User: The target is an RNA polymerase sigma factor from an Anaerolineales bacterium, possibly just one domain of it: MHSQVFQRAENGDSQAQAELFRQHYPVTYRLAYSLLHHHEDAEEVAQDALAYALTNLAQYNPLRGAFTTWLYTITVSRCRNKRRRRQLAEVPLFGWLMGETKAPGAPDNPQEALLEQAETRAALHAAIRQLPQKQQEAIILRYFHELNYAEIGAIVGCSAQTAQSRVWLGQKRLSGLLSASDLMWVANSKEAR

The starting design is a 63-residue minibinder: MEEDEKYFRKQFEKLKKKYEKTGSEDDKDELIALIILFFYFFGPDEYPELSKEMLDFLSKLLR

Co-folded model of the target and the binder:
Amino acid sequence: MHSQVFQRAENGDSQAQAELFRQHYPVTYRLAYSLLHHHEDAEEVAQDALAYALTNLAQYNPLRGAFTTWLYTITVSRCRNKRRRRQLAEVPLFGWLMGETKAPGAPDNPQEALLEQAETRAALHAAIRQLPQKQQEAIILRYFHELNYAEIGAIVGCSAQTAQSRVWLGQKRLSGLLSASDLMWVANSKEAR
Amino acid sequence: MEEDEKYFRKQFEKLKKKYEKTGSEDDKDELIALIILFFYFFGPDEYPELSKEMLDFLSKLLR
Repeated sequence: MHSQVFQRAENGDSQAQAELFRQHYPVTYRLAYSLLHHHEDAEEVAQDALAYALTNLAQYNPLRGAFTTWLYTITVSRCRNKRRRRQLAEVPLFGWLMGETKAPGAPDNPQEALLEQAETRAALHAAIRQLPQKQQEAIILRYFHELNYAEIGAIVGCSAQTAQSRVWLGQKRLSGLLSASDLMWVANSKEAR
Repeated sequence: MEEDEKYFRKQFEKLKKKYEKTGSEDDKDELIALIILFFYFFGPDEYPELSKEMLDFLSKLLR
């Protein structure tokens, strides 16, 4: 059964559509960011995927799956397109150097915490990117919410059995890439100094 | 969110128990992947108690 808000949104109620947008935007953004690791691209994908879903609700078939599964299908598709275009663009190193910030950071705590957090996420992102693209998608979807393998398969366009295999292979690969030395190094980085 | 921490804590305890019973490499890999994805999604500081529990367990697991 669908909620009254969902039924009103299907009938074109703009307030219901706005409510669904607010409800689903955070999780859609986080999925897009997990796949793209780029803030501005993830914002664009999340906005575009939700706008598309809410203006095309007639295409959603509840007999074929949950609305969130359909929304994530759109999101993954747009992430795939964005990633392909993204690999052709670079920020010029010269422009970064010319726009540099002032020398003094806050003493110790807030700036160091932000830098350590960013370095940790960058190392984990690099490890995840070692996986084949389809394994990255499957393992991120598996751990992102309580998605079963049939749902993952519907989202990425494969069977439940294939989705399960991709998750299993991803788990194996991540464990091998981020074994004791790599993960413990990331966790203890400030003690290395 | 609070929903995310509750979800990950539940999964961490479940997989930890499973690995402690079986000792299998598959269960170990599943648990390590959960920890990696948790830190990938949230970083080490968003949920400090769960982060510490995961790192403490991981350091014992990998010694």

Where do they meet?

Model: Mainly along the binder's second helix, which lies against target Leu124, Ile128, Ile140, Tyr143, Phe144 and Leu174. Nearby, binder Asp4 pairs with target Arg30, and binder Asp26 and Asp29 with target Lys172. All structures and effects here are computed, by comparing predicted interfaces, rather than measured. Each trial mutates the incumbent, the best binder so far.

User: What happens with p.Asp4Trp and p.Glu30Met?

Model: Predicted affinity decreases. Trp4 lies against target Val27, Arg30 and Phe144 but cannot keep the Arg30 salt bridge. Met30 retains a backbone hydrogen bond to target Tyr143 while leaving Gln171. The added packing apparently cannot repay these losses.

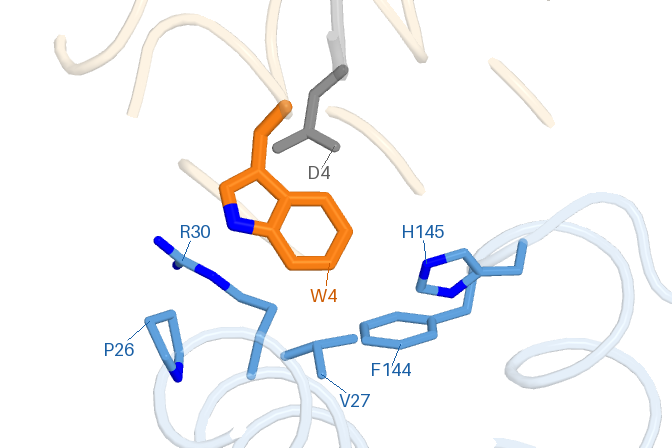
The p.Asp4Trp site near target Val27, Arg30 and Phe144, with the old side chain gray, the new one orange and target residues blue. In every panel, a dashed line is a polar contact in that particular model; the description keeps to bonds found in a majority of the models.

User: And p.Ile36Val with p.Asp56Glu?

Model: This pair ranks higher and becomes the incumbent. In the second helix, Ile36 touches target Leu174 and Leu178, whereas Val36 meets Leu124, Ile128 and Leu174. Glu56, in the third helix, only grazes target Asn188. The smaller side chain may seat better, though neither mutation is tested alone.

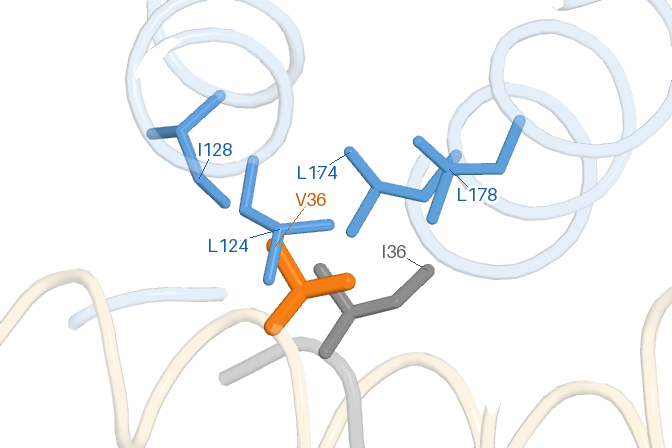
Binder p.Ile36Val among target Leu124, Ile128, Leu174 and Leu178.

User: How about p.Val36Pro and p.Leu55Tyr?

Model: They are predicted to weaken binding greatly. Pro36 keeps valine's partners and adds target Leu178, while position 55 moves from target Gln117 to Thr120. Proline lacks the backbone hydrogen-bond donor a helix needs, so distortion is a plausible cause.

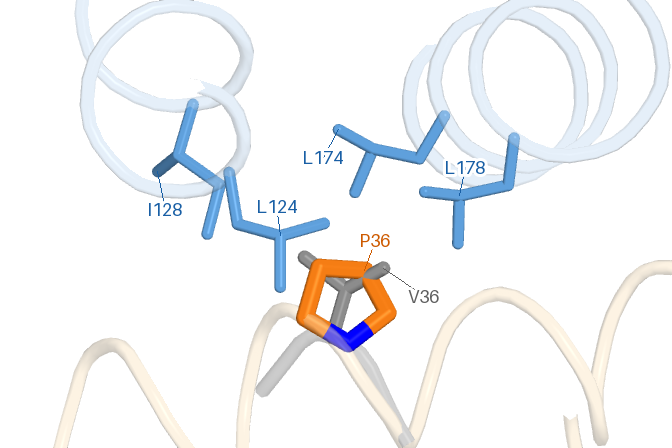
Binder p.Val36Pro beside target Leu124, Ile128, Leu174 and Leu178.

User: What do p.Tyr7Gln and p.Phe39Ile do?

Model: They are expected to hurt. Gln7, in the first helix, touches target Glu146 as tyrosine does. Ile39 keeps target Leu124 but loses phenylalanine's packing on Arg121 and backbone hydrogen bond to His125. Neighboring binder residues shed contacts too, suggesting a looser fit.

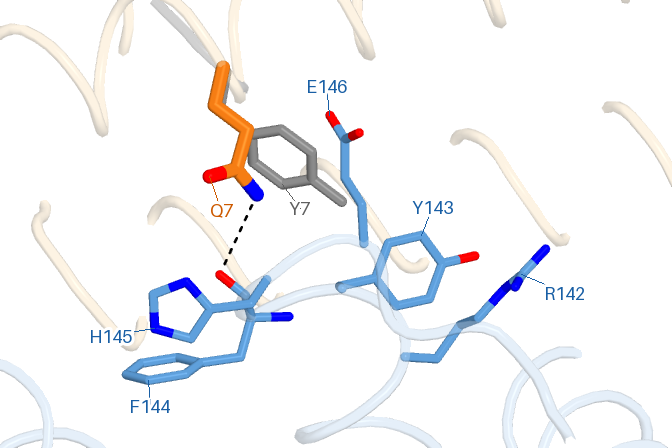
Binder p.Tyr7Gln near target Tyr143, Phe144 and Glu146.

User: What about p.Glu25Pro, p.Phe41Ser and p.Leu55Glu?

Model: Predicted affinity decreases sharply. Phe41 nestles among target Ser34, Ile140, Tyr143 and Phe144, but small, polar Ser41 merely brushes Arg30 and Ser34. Position 25 stays marginal, and Glu55 gives up target Gln117. Vacating a hydrophobic patch probably matters, although the other mutations may contribute.

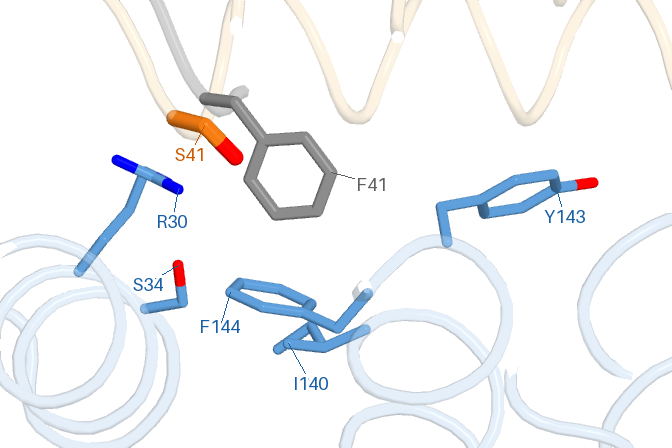
Binder p.Phe41Ser with target Arg30, Ser34, Ile140, Tyr143 and Phe144.

User: How do p.Glu30Gln, p.Val36Arg and p.Pro44Gln fare?

Model: The variant ranks far lower. Its placement is too uncertain to read new contacts. In the incumbent, Glu30 bonds to target Tyr143, loop residue Pro44 touches Arg121, and Val36 faces Leu124, Ile128 and Leu174. A long, charged arginine would presumably suit that greasy spot poorly.

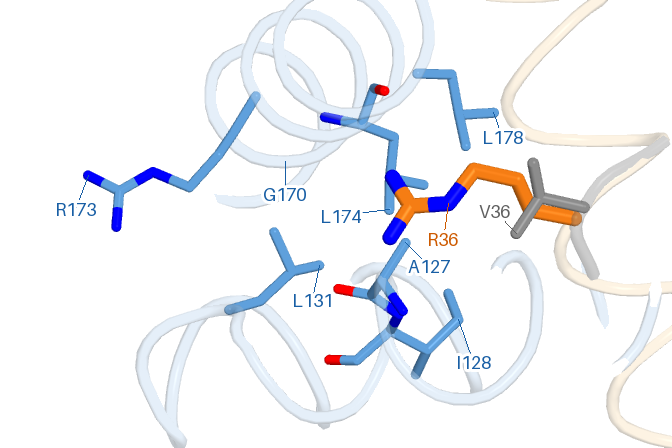
Binder p.Val36Arg, laid onto the incumbent's pose, near target Ile128, Leu174 and Leu178.

User: And p.Asp29Thr, p.Leu37Met and p.Tyr40Val together?

Model: They are predicted to be very harmful. The binder shifts position, and Thr29 loses aspartate's salt bridge to target Lys172 and hydrogen bond to Ser175. Val40 no longer reaches target Ser34 or Ile140, while Met37 keeps leucine's partners. The blame cannot be divided.

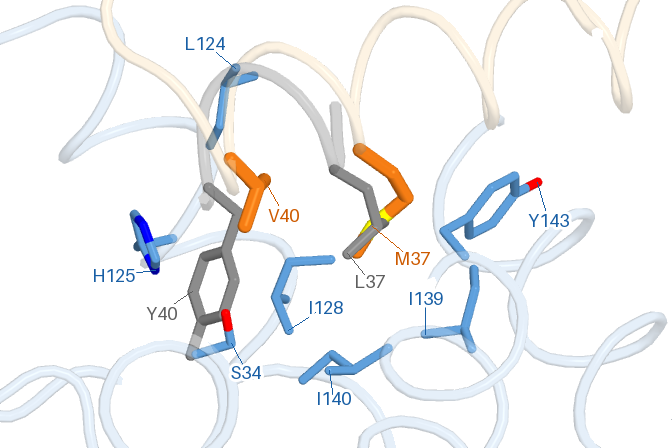
Binder p.Tyr40Val and p.Leu37Met with target Ser34, His125, Ile128, Ile140 and Tyr143.

User: What comes of p.Tyr40Arg with p.Pro44Leu?

Model: The pair is predicted to be harmless but no improvement, so the incumbent stays. Arg40 preserves tyrosine's hydrogen bond to the backbone of target Ser34 and its packing on His125 and Ile128, trading Ile140 for His37. Leu44 adds target Gln117 to Arg121. Arginine's long stem and polar tip may stand in for tyrosine.

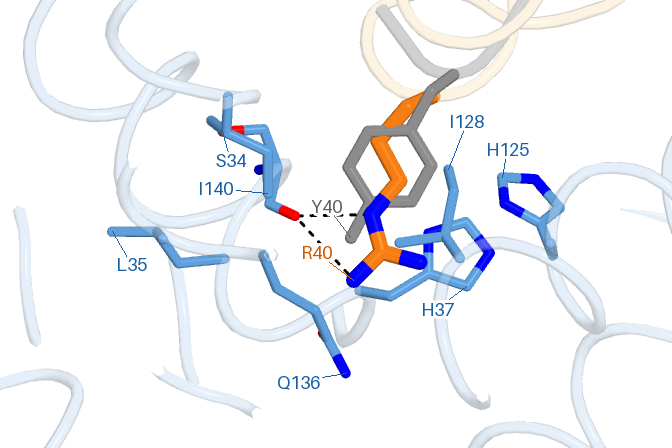
Binder p.Tyr40Arg near target Ser34, His37, His125, Ile128 and Ile140.

User: What about p.Asp29Ser and p.Leu62Val?

Model: These are predicted to weaken binding. Ser29 still hydrogen-bonds to target Ser175 but has no charge to pair with Lys172. Near the binder's C-terminus, the shorter Val62 keeps target Leu178 and loses Trp185. Either loss could be responsible.

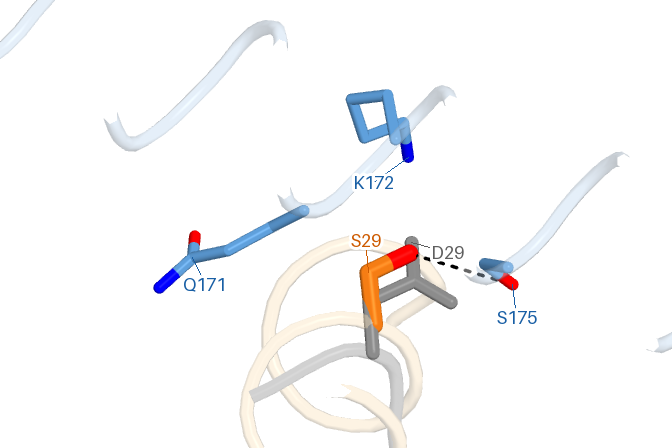
Binder p.Asp29Ser beside target Gln171, Lys172 and Ser175.

User: And p.Asp4Arg with p.Ser59Leu?

Model: This combination ranks lower. Arg4 replaces the salt bridge to target Arg30 with a glancing approach between like charges. In the third helix, Ser59 rests on target Trp185, whereas the bulkier Leu59 meets Ala187 and Lys190. Both trials that remove Asp4 suggest its charge is useful.

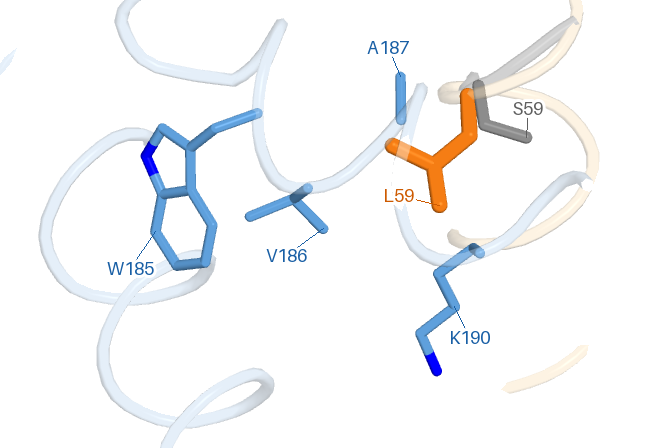
Binder p.Ser59Leu near target Trp185, Ala187 and Lys190.

User: How do p.Phe41Tyr, p.Lys52Gln and p.Leu62Val compare?

Model: They are expected to hurt badly. Tyr41 holds target Ser34 and Phe144 but loses Ile140 and Tyr143, perhaps because its hydroxyl fits poorly in hydrophobic surroundings. Val62 again loses target Trp185, and position 52 has no lasting contact either way.

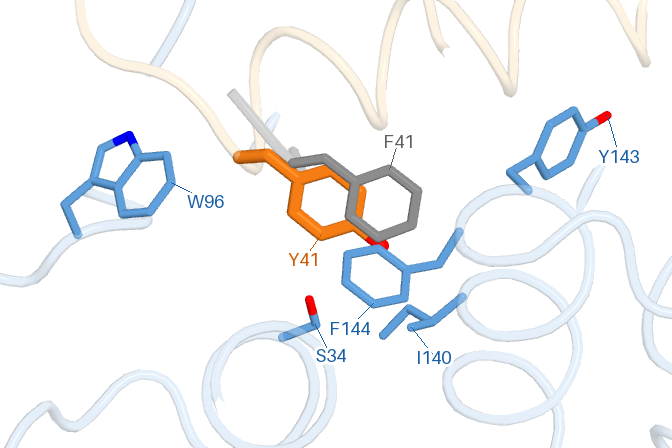
Binder p.Phe41Tyr among target Ser34, Ile140, Tyr143 and Phe144.

User: What happens with p.Asp29Ser, p.Ala33Gly and p.Phe42Val?

Model: Predicted affinity decreases steeply. No reliable arrangement emerges, so only the old contacts offer clues. Asp29 pairs with target Lys172, Ala33 sits against Tyr143 and Gln171, and Phe42 skims Arg30 and Arg121. Besides the missing charge, glycine removes a packing methyl group and may loosen the helix.

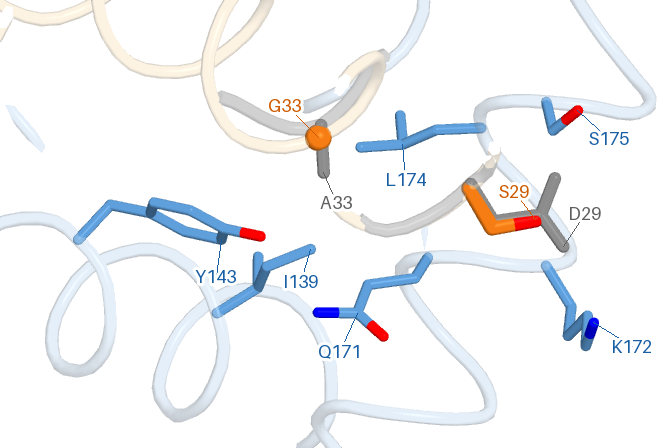
Binder p.Asp29Ser and p.Ala33Gly, laid onto the incumbent's pose, near target Tyr143, Gln171, Lys172 and Ser175.

User: What do p.Thr22Ser, p.Leu37Val and p.Phe41Met do?

Model: They are predicted to strengthen binding, and all three are carried forward. Val37 keeps target Tyr143, leaves Ile128, Ile139 and Ile140, and gains Phe144. Met41 keeps target Ser34 and Phe144, exchanging Ile140 and Tyr143 for Tyr33. Position 22 stays off the interface, while binder Tyr7 and Phe8 now reach target Tyr143 and Phe144, respectively. Slimmer side chains that remain hydrophobic may let the surfaces settle together.

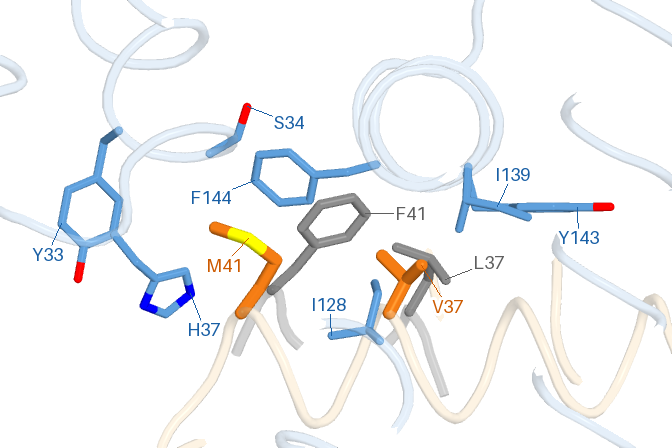
Binder p.Phe41Met and p.Leu37Val with target Tyr33, Ser34, Tyr143 and Phe144.

User: And p.Phe39Leu with p.Tyr40Gly?

Model: The pair is predicted to be harmful. Leu39 retains target Arg121 and Leu124. Tyr40, however, now spans target His37, His125, Ile128, Arg129 and Ile140, while Gly40 scarcely reaches His125. That emptied space is the likelier cause, though binder Asp4 also loses its salt bridge.

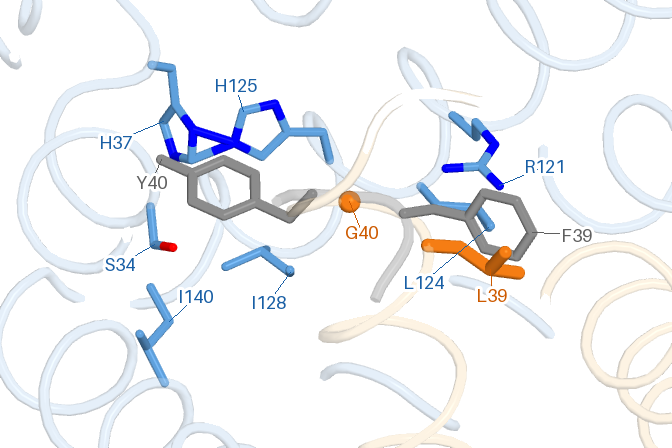
Binder p.Tyr40Gly and p.Phe39Leu near target His37, Arg121, Leu124, His125 and Ile128.

User: How about p.Ile32Val and p.Leu58Ala?

Model: The variant ranks about level, and the incumbent is kept. Either residue at 32 only grazes target Ser175 and Leu178. Ala58 loses leucine's contact with target Leu124, perhaps offset by binder Leu55 reaching target Thr120.

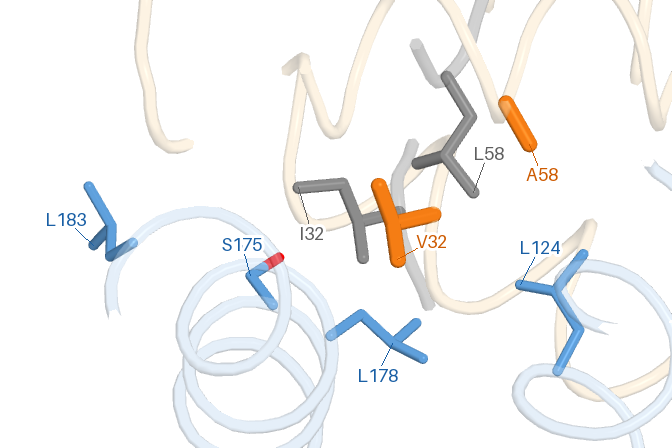
Binder p.Ile32Val and p.Leu58Ala near target Leu124, Ser175 and Leu178.

User: What about p.Tyr7Arg and p.Ser59Ala?

Model: They are expected to help, and both join the incumbent. Arg7 gives up tyrosine's contacts with target Tyr143 and lies near the like-charged Arg30, but forms a salt bridge with Glu146, which glutamine could not. Binder Gln11 takes over the hydrogen bond to the backbone of target Tyr143. Ala59 rests on target Trp185, where serine in the preceding incumbent has no stable contact. Either mutation could supply the gain.

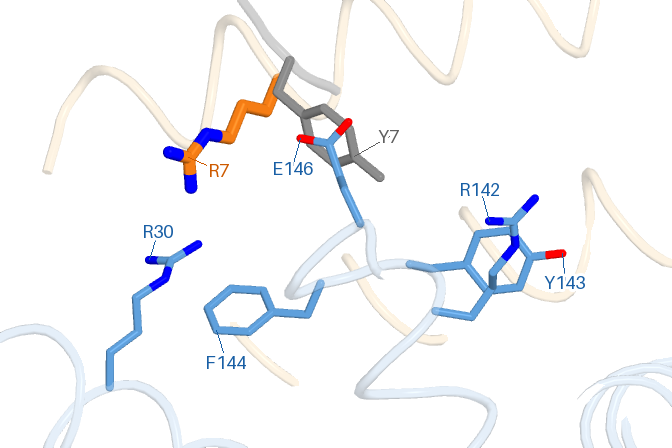
Binder p.Tyr7Arg with target Arg30, Tyr143 and Glu146.

User: Which design is best overall?

Model: That one, which ranks far higher than the start and has a confidently predicted interface. It carries p.Tyr7Arg, p.Thr22Ser, p.Ile36Val, p.Leu37Val, p.Phe41Met, p.Asp56Glu and p.Ser59Ala: MEEDEKRFRKQFEKLKKKYEKSGSEDDKDELIALIVVFFYMFGPDEYPELSKEMLEFLAKLLR

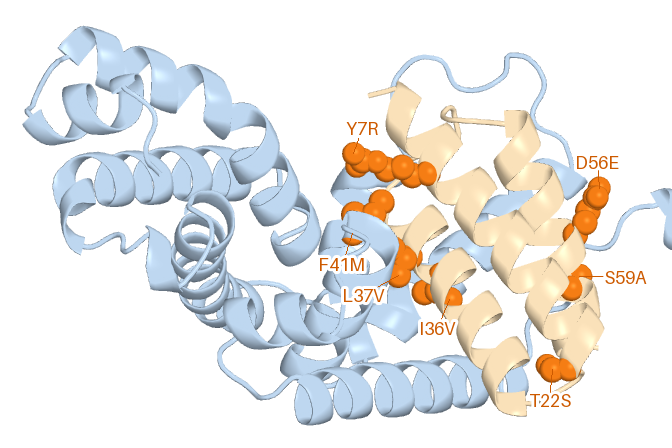
The final complex, target pale blue and binder pale orange, with side chains that differ from the start as orange spheres.

User: So what does this target want from a binder?

Model: The predictions favor an intact second helix with a compact hydrophobic face: Ala33 against target Tyr143, Val36 against Ile128 and Leu174, Val37 against Tyr143 and Phe144, and Met41 against Ser34 and Phe144. Binder Phe39 covers target Arg121 and Leu124. Position 40 seems to need a long side chain with a polar end, tyrosine or possibly arginine, reaching target His125 and Ile128.

Around that core, they favor complementary charges: binder Asp4 for target Arg30, Arg7 for Glu146, and Asp26 and Asp29 for Lys172. In the third helix, binder Ala59 and Leu62 suit target Trp185, while positions 32 and 58 appear to tolerate trimming.

Since mutations always come in groups, each preference is an inference. The predictions argue against proline or arginine at binder position 36, serine or tyrosine at 41, valine or glycine at 40, and removing the negative charge at 4 or 29.